Researcher: The target is acylphosphatase from Secundilactobacillus.

Target sequence: MTTNRTVVALLHKLRKLRDWYVITQANGVTLPETTTEPITRVHYVFHGKVQKVGFRLLLKTIADRMHLTGWVMNNDNLDVVAEVQGTPTQLAFIKHYLSTGVKRIQVAQIEERQADIALNEHQFIIK

Starting minibinder: NIIEMLEEALEIAYDLYDEVKDEAEEHHHDEEEHEEAERLLRALREAIRIIEELLRIAREQSQ

The two are predicted to dock like this:
Amino acid sequence: MTTNRTVVALLHKLRKLRDWYVITQANGVTLPETTTEPITRVHYVFHGKVQKVGFRLLLKTIADRMHLTGWVMNNDNLDVVAEVQGTPTQLAFIKHYLSTGVKRIQVAQIEERQADIALNEHQFIIK
Amino acid sequence: NIIEMLEEALEIAYDLYDEVKDEAEEHHHDEEEHEEAERLLRALREAIRIIEELLRIAREQSQ
């Protein structure tokens, strides 16, 4: 008979291993050079296999490396919703990477719209 | 629910295995990085085997 405690411990270790691998991947990404473009903000809804695959942690880690601000969260429709503020080059890079650079993440569709710039935002958070 | 937890564990293990394997095949890293990837792949194969057996047992007990 398999105990609940043993299965919970196994799952916890695998989630930690996944998180470690996500951070290692994100830290190994070659980022675009900084530009002097005006800052913009975009609201995204990512559809596909995007929850429970490390998407939010990956986005936060890369966003921190690029000094982007904003937030990311799961919603009840199994999508990931984010608002990301940075230069157009930075936003294009992260959108492309999240869509194509990680096999375990499968983005089927992205809805996006411009959002108002937040002047006093200093970090990227997972909500 | 034990079955749901085991199913998630299996998905995580398979996803990691495929990604580490593809990364190792697409890039030839230094000797230490190659050895680390092989150790991880072996550990993941063993974990997958164990999870699949536990899942088989759990499903039989729920019938």
């Amino acid at each position: 008979m398999t105990t609940n405690r043993t299965v919970v411990a196994l799952l916890h270790k695998l989630r930690k291993l996944r998180d470690w691998y996500v951070i290692t991947q994100a830290n190994g990404v070659t980022l675009p050079e900084t530009t002097t473009e005006p800052i913009t903000r975009v609201h995204y809804v990512f559809h596909g296999k995007v929850q429970k695959v490390g998407f939010r942690l990956l986005l936060k880690t890369i966003a921190d490396r690029m000094h982007l601000t904003g937030w990311v969260m799961n919603n009840d429709n199994l999508d990931v919703v984010a608002e990301v503020q940075g230069t157009p080059t930075q936003l294009a890079f992260i959108k492309h990477y999240l869509s194509t650079g990680v096999k375990r993440i499968q983005v089927a569709q992205i809805e996006e719209r411009q959002a108002d710039i937040a002047l006093n935002e200093h970090q990227f958070i997972i909500k | 629910n034990i079955i749901e937890m085991l199913e998630e564990a299996l998905e995580i293990a398979y996803d990691l295995y495929d990604e580490v394997k593809d990364e190792a095949e697409e890039h030839h890293h230094d000797e230490e990085e190659h050895e680390e990837a092989e150790r991880l792949l072996r550990a993941l194969r063993e974990a997958i085997r164990i999870i699949e057996e536990l899942l088989r047992i759990a499903r039989e007990q729920s019938q």

Modeller: Every structure and binding outcome here is computed, and none is measured.

Researcher: What does L40F do? Leu40, on the binder's second helix, only grazes the target's Leu17.

Modeller: It is predicted to be tolerated. The larger Phe40 rests against Leu17, but the added contact brings no clear benefit, so the starting design remains the template.

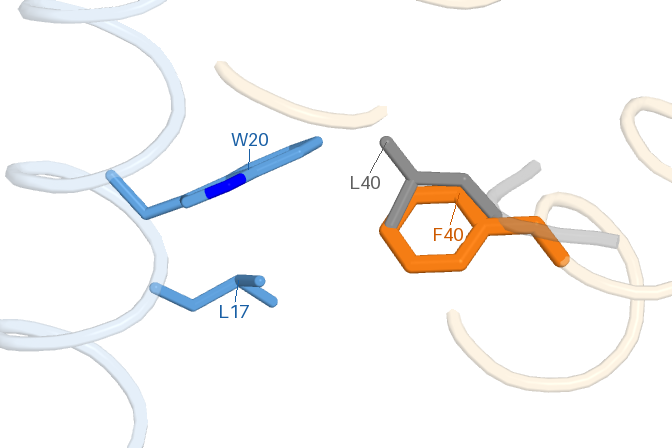
Binder replacement L40F near target Leu17 and Trp20, with the old side chain gray, the new one orange and target residues blue. Dashes in these pictures mark polar contacts in a single prediction; the description keeps to bonds found in a majority of the models.

Researcher: And I2L with I51L? Ile2, on the first helix, touches target Val7, while Ile51, on the second, touches target Leu10.

Modeller: Predicted affinity is essentially unchanged, and the template stays. Each leucine keeps the same partner, as suits an exchange between similar hydrophobic side chains.

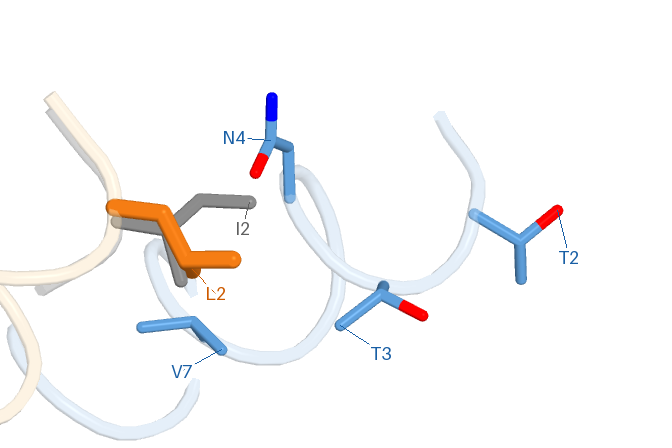
I2L beside target Thr2, Thr3, Asn4 and Val7.

Researcher: How about Y14E on the first helix and E36R on the second? Neither original residue has a steady target contact.

Modeller: Predicted affinity increases, and this mutant becomes the template. The new residues make no lasting contact either, so the interface doesn't explain the result, and neither replacement can be singled out.

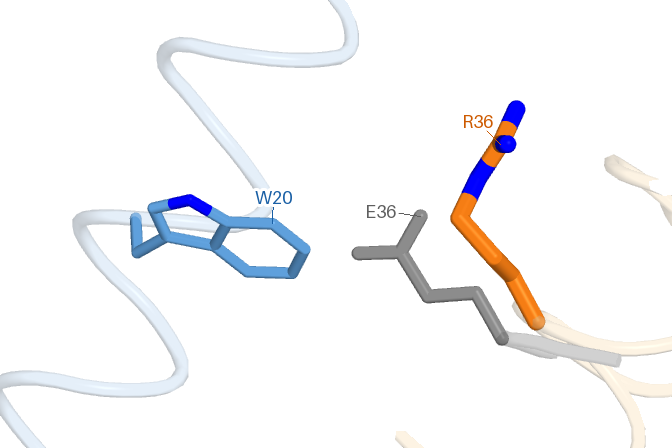
E36R with target Trp20.

Researcher: What if I51L is paired with Q61E? Ile51 lies against target Leu10, and Gln61, near the binder's end, brushes target Met1.

Modeller: That is a predicted loss, so neither is kept. Leu51 still meets Leu10, but Glu61 leaves Met1, and binder Leu40 loses contact with target Leu17. The earlier tolerance of I51L casts suspicion on Q61E, though that was in a different background.

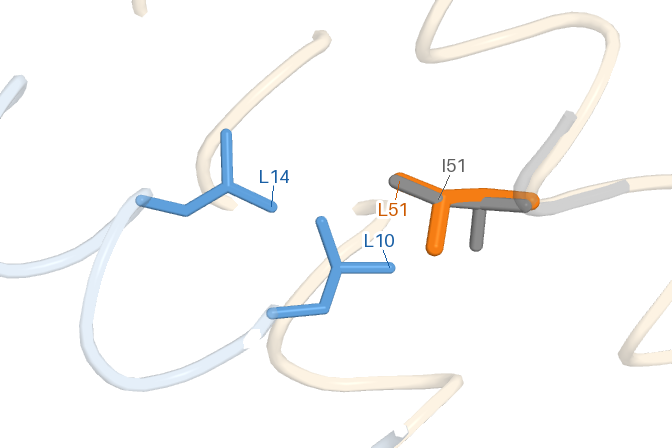
I51L near target Leu10 and Leu14.

Researcher: Ile50, on the second helix, has no consistent target partner. How does I50E fare?

Modeller: It is predicted to be advantageous and joins the template. Glu50 has no steady partner either, and binder Ile2 slips off target Val7, so contacts offer no explanation. Possibly a charged side chain suits an exposed spot better.

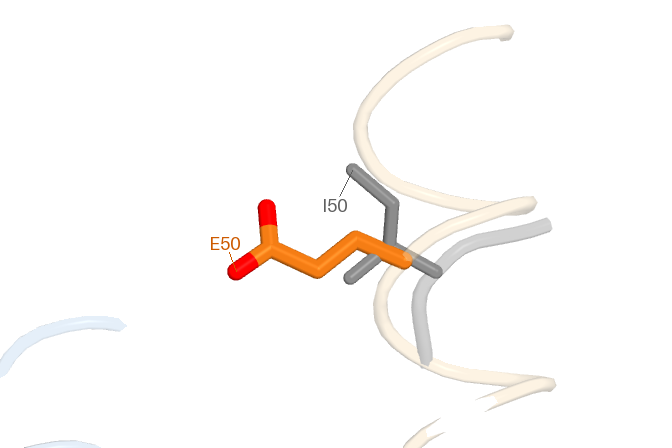
I50E, with no target residue close enough to draw.

Researcher: And A47G? Ala47, in the same helix, also lacks a regular target contact.

Modeller: Predicted affinity falls, and alanine stays. Gly47 makes no steady contact either. Glycine's flexibility tends to destabilize helices, which may be the cost here.

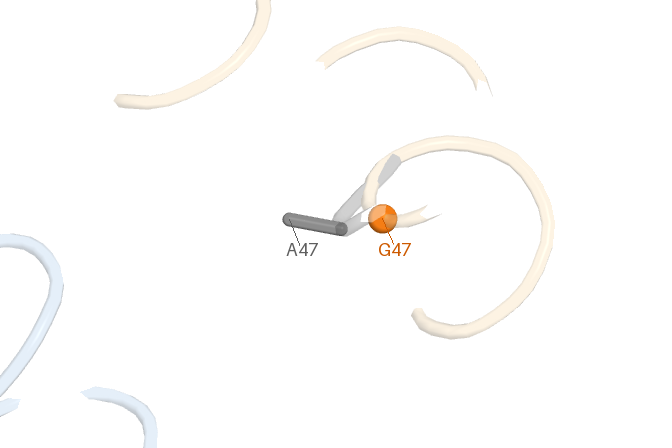
A47G, with no target residue in drawing range.

Researcher: What about L6Q with E8Q, on the first helix? Leu6 touches target Val7, while Glu8 leans on target Leu11 and forms a salt bridge with Arg15.

Modeller: This mutant is a poorer predicted binder and is set aside. Gln6 still meets Val7, and Gln8 keeps Leu11, but the salt bridge becomes a hydrogen bond. Binder Ile2 regains Val7 as Met5 loses it. Removing the charge or putting a polar group against valine could each be responsible.

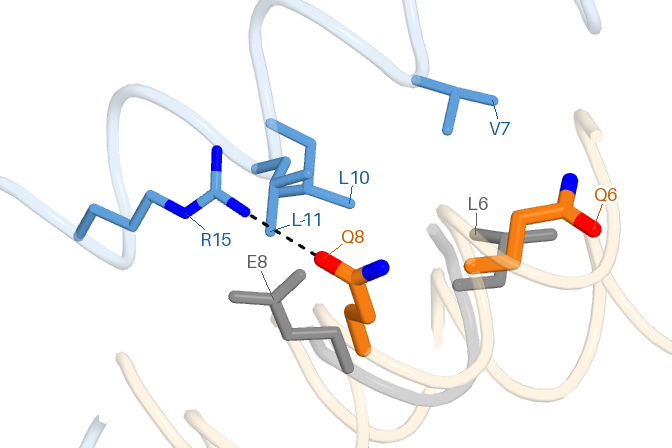
E8Q and L6Q with target Val7, Leu10, Leu11 and Arg15.

Researcher: Further along that helix, Asp15 forms a salt bridge with target Lys49. Glu19 forms one with target Arg104, hydrogen-bonds to Gln25 and lies against Tyr21. What do D15E and E19R do?

Modeller: Predicted affinity decreases sharply, leaving the template as it is. No reliable bound arrangement emerges, so new contacts can't be described. Arg19 would bring positive charge toward Arg104, a plausible cause, although the longer Glu15 may also matter.

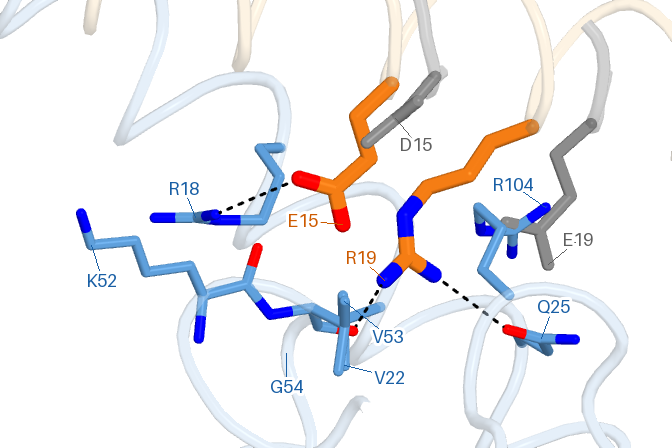
E19R and D15E with target residues including Arg18, Gln25, Lys52 and Arg104.

Researcher: And L16V, E19L and L44V together? Leu16 sits against target Leu17, Arg18 and Tyr21, Glu19 has those same partners as before, Tyr21, Gln25 and Arg104, and Leu44, on the second helix, skims Leu17.

Modeller: The predicted loss is large, and all are discarded. The binder can't be placed with confidence. Leucine cannot supply Glu19's polar bonds, and the shorter valines may leave gaps, but these effects can't be separated.

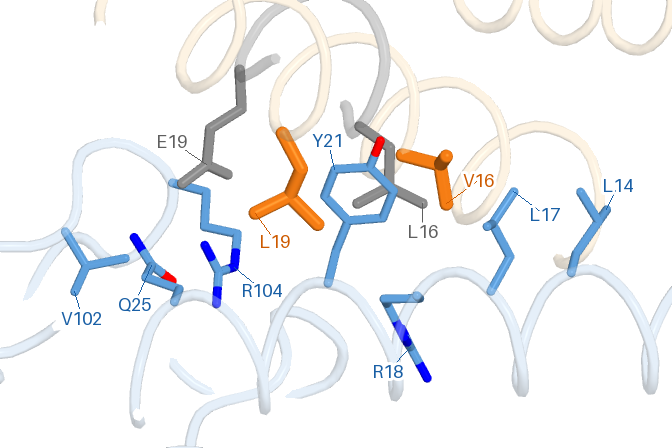
E19L and L16V with target residues including Leu17, Arg18, Tyr21, Gln25 and Arg104.

Researcher: What happens with E8D and E19Q? Those glutamates pair with target Arg15 and Arg104, respectively, and also touch Leu11 and Tyr21.

Modeller: Predicted affinity falls steeply, so both glutamates stay. Again the complex is too uncertain to read. Aspartate keeps the charge but shortens the reach, while glutamine keeps the reach without the charge. Either could disrupt a pairing with arginine.

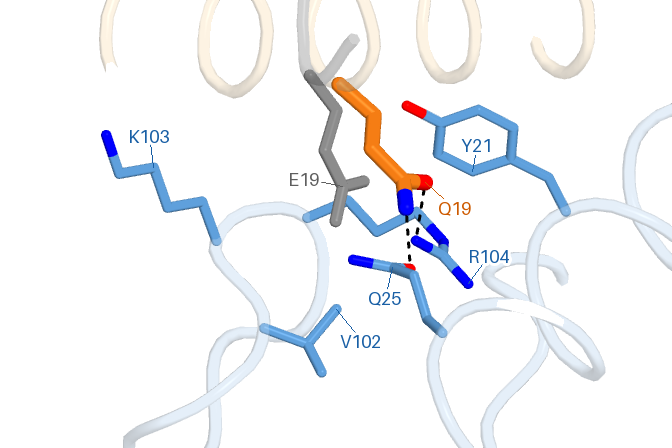
E19Q among target Tyr21, Gln25, Val102, Lys103 and Arg104.

Researcher: How does E8I do alone, given Glu8's contacts with target Leu11 and Arg15?

Modeller: It is predicted to be severely damaging and isn't adopted. Ile8 still touches Leu11, but the salt bridge is gone. Together with the glutamine and aspartate mutants, this suggests the position needs a negative charge that can reach Arg15.

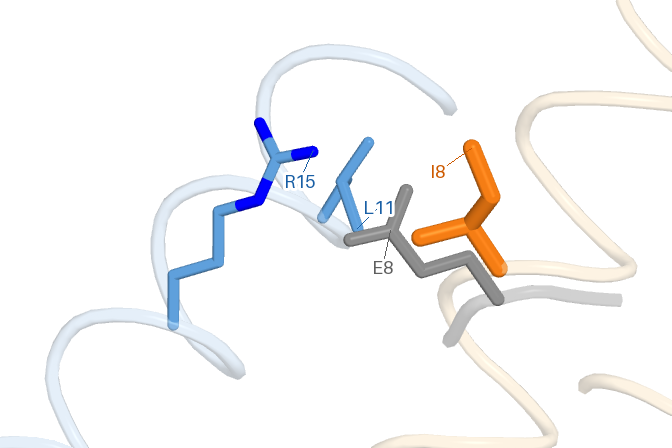
E8I beside target Leu11 and Arg15.

Researcher: What of I2E, A43I and I51A? In the template, Ile2 touches target Asn4, Ala43 on the second helix has no steady partner, and Ile51 meets target Leu10.

Modeller: Predicted affinity rises substantially, making this the template. Glu2 hydrogen-bonds to Asn4's backbone and touches both Asn4 and Val7. Ile43 grazes Leu17, and Ala51 only brushes Leu10. Elsewhere, binder Ala9, Ala47 and Glu50 now meet target Leu11, Leu14 and Leu10, respectively. Less bulk at position 51 may let the helices settle closer, but the credit belongs to the set.

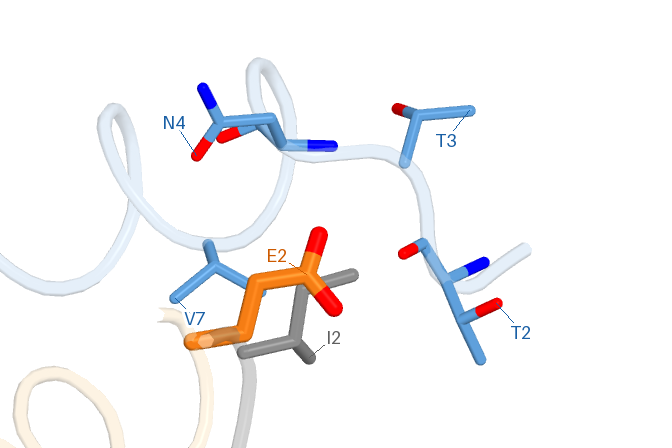
I2E with target Thr2, Thr3, Asn4 and Val7.

Researcher: And L16R, L44V and A51R? Leu16 contacts target Leu17, Arg18 and Tyr21, Leu44 now rests on Leu17, and Ala51 is just in reach of Leu10.

Modeller: This is a far poorer predicted binder, and the template stands. There is no trustworthy model of the complex. Bulky, charged arginines probably suit these leucine-rich patches badly, especially near Arg18, and Val44 may add to the harm.

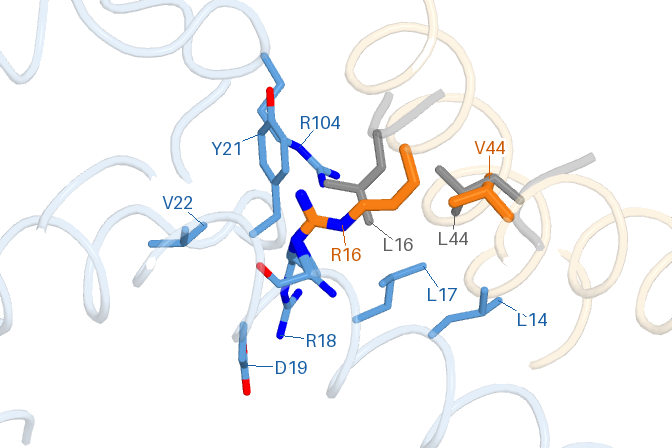
L16R and L44V with target residues including Leu14, Leu17, Arg18 and Tyr21.

Researcher: Ala9 on the first helix touches target Leu11, and Leu44 touches target Leu17. What follows from A9E with L44K?

Modeller: A large predicted loss, so neither carries forward. Glu9 meets Leu11 and Leu14 and forms salt bridges with Arg15 and Arg18, while Lys44 moves to Tyr21. Binder Leu6, Glu8 and Leu16 pick up target Leu10, Lys52 and Arg104, respectively. However, binder Glu2 loses its backbone hydrogen bond, and both it and Met5 leave Val7. The binder seems to shift, and the new salt bridges apparently don't make up for charges placed against hydrophobic surface.

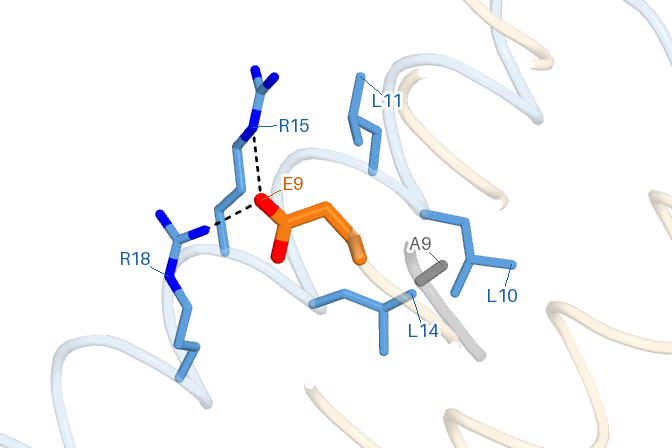
A9E with target Leu10, Leu11, Leu14, Arg15 and Arg18.

Researcher: What about A24Y? Ala24, on the first helix, has no lasting target contact.

Modeller: It is predicted to be tolerated, without any gain, so the template keeps alanine. Tyr24 finds no steady partner either, presumably leaving its ring outside the interface.

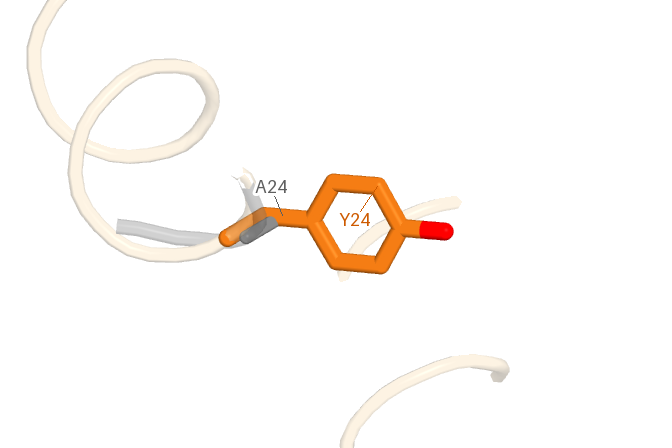
A24Y, with no target residue near enough to show.

Researcher: And E4D with L16I, both on the first helix? Glu4 makes no steady target contact, while Leu16 touches target Leu17, Arg18 and Tyr21.

Modeller: They bring a predicted gain and enter the template. Asp4 has no steady partner. Ile16 keeps Arg18 and Tyr21 but releases Leu17, and binder Glu19 gains a hydrogen bond to Tyr21. Isoleucine's shape may help that neighborhood fit, though its effect isn't isolated from E4D.

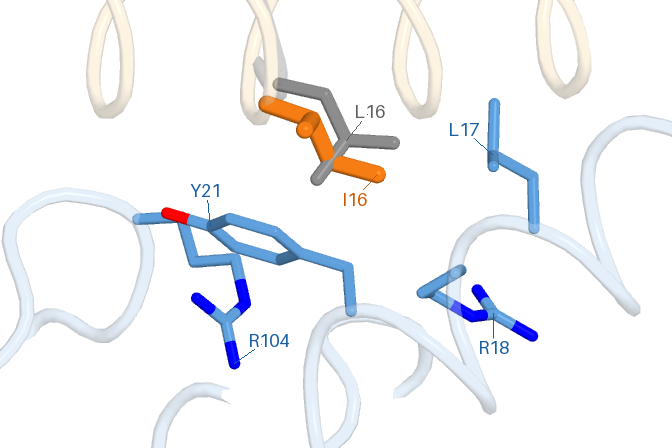
L16I with target Leu17, Arg18, Tyr21 and Arg104.

Researcher: Which design comes out best overall?

Modeller: That last mutant, which carries I2E, E4D, Y14E, L16I, E36R, A43I, I50E and I51A. Its predicted affinity is far above the starting design's, and its interface is modelled with confidence.

Final sequence: NEIDMLEEALEIAEDIYDEVKDEAEEHHHDEEEHERAERLLRILREAIREAEELLRIAREQSQ

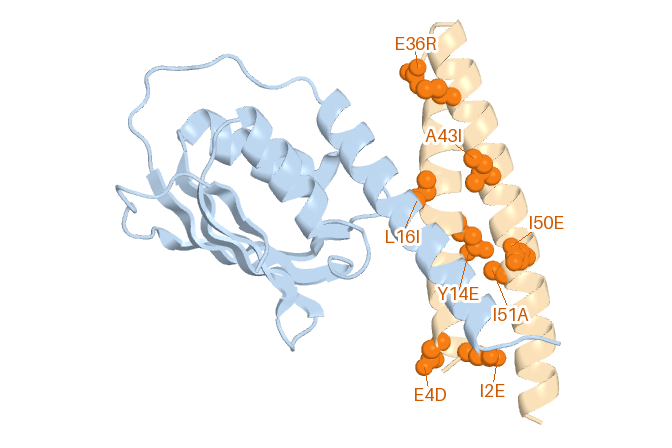
The whole final complex, with the target pale blue, the binder pale orange and side chains that differ from the start as orange spheres.

Researcher: So what does this target want from a binder?

Modeller: The predictions favor hydrophobic side chains along the target's helical stretch from Val7 to Tyr21. Binder Met5, Leu6, Ile12, Ile16, Val20, Leu40 and Leu44 supply them, with small alanines at 9, 13 and 47 fitting against target Leu11 and Leu14. The favored design also has a small residue at 51 and Glu2 bonding to the target's backbone.

Around that surface, they favor acidic binder residues facing basic target ones: Glu8 with Arg15, Glu11 and Asp15 with Lys49, Glu19 with Arg104, and Asp22 with Lys103. The case for Glu8 is the most direct. Every mutant lacking Glu19 also suffers a large predicted loss, though each carries other replacements.

They argue against removing those two glutamates, against glycine at 47 and, less certainly, against charges at 9, 16, 44 or 51. Extra aromatic bulk at 24 or 40 brings no predicted benefit.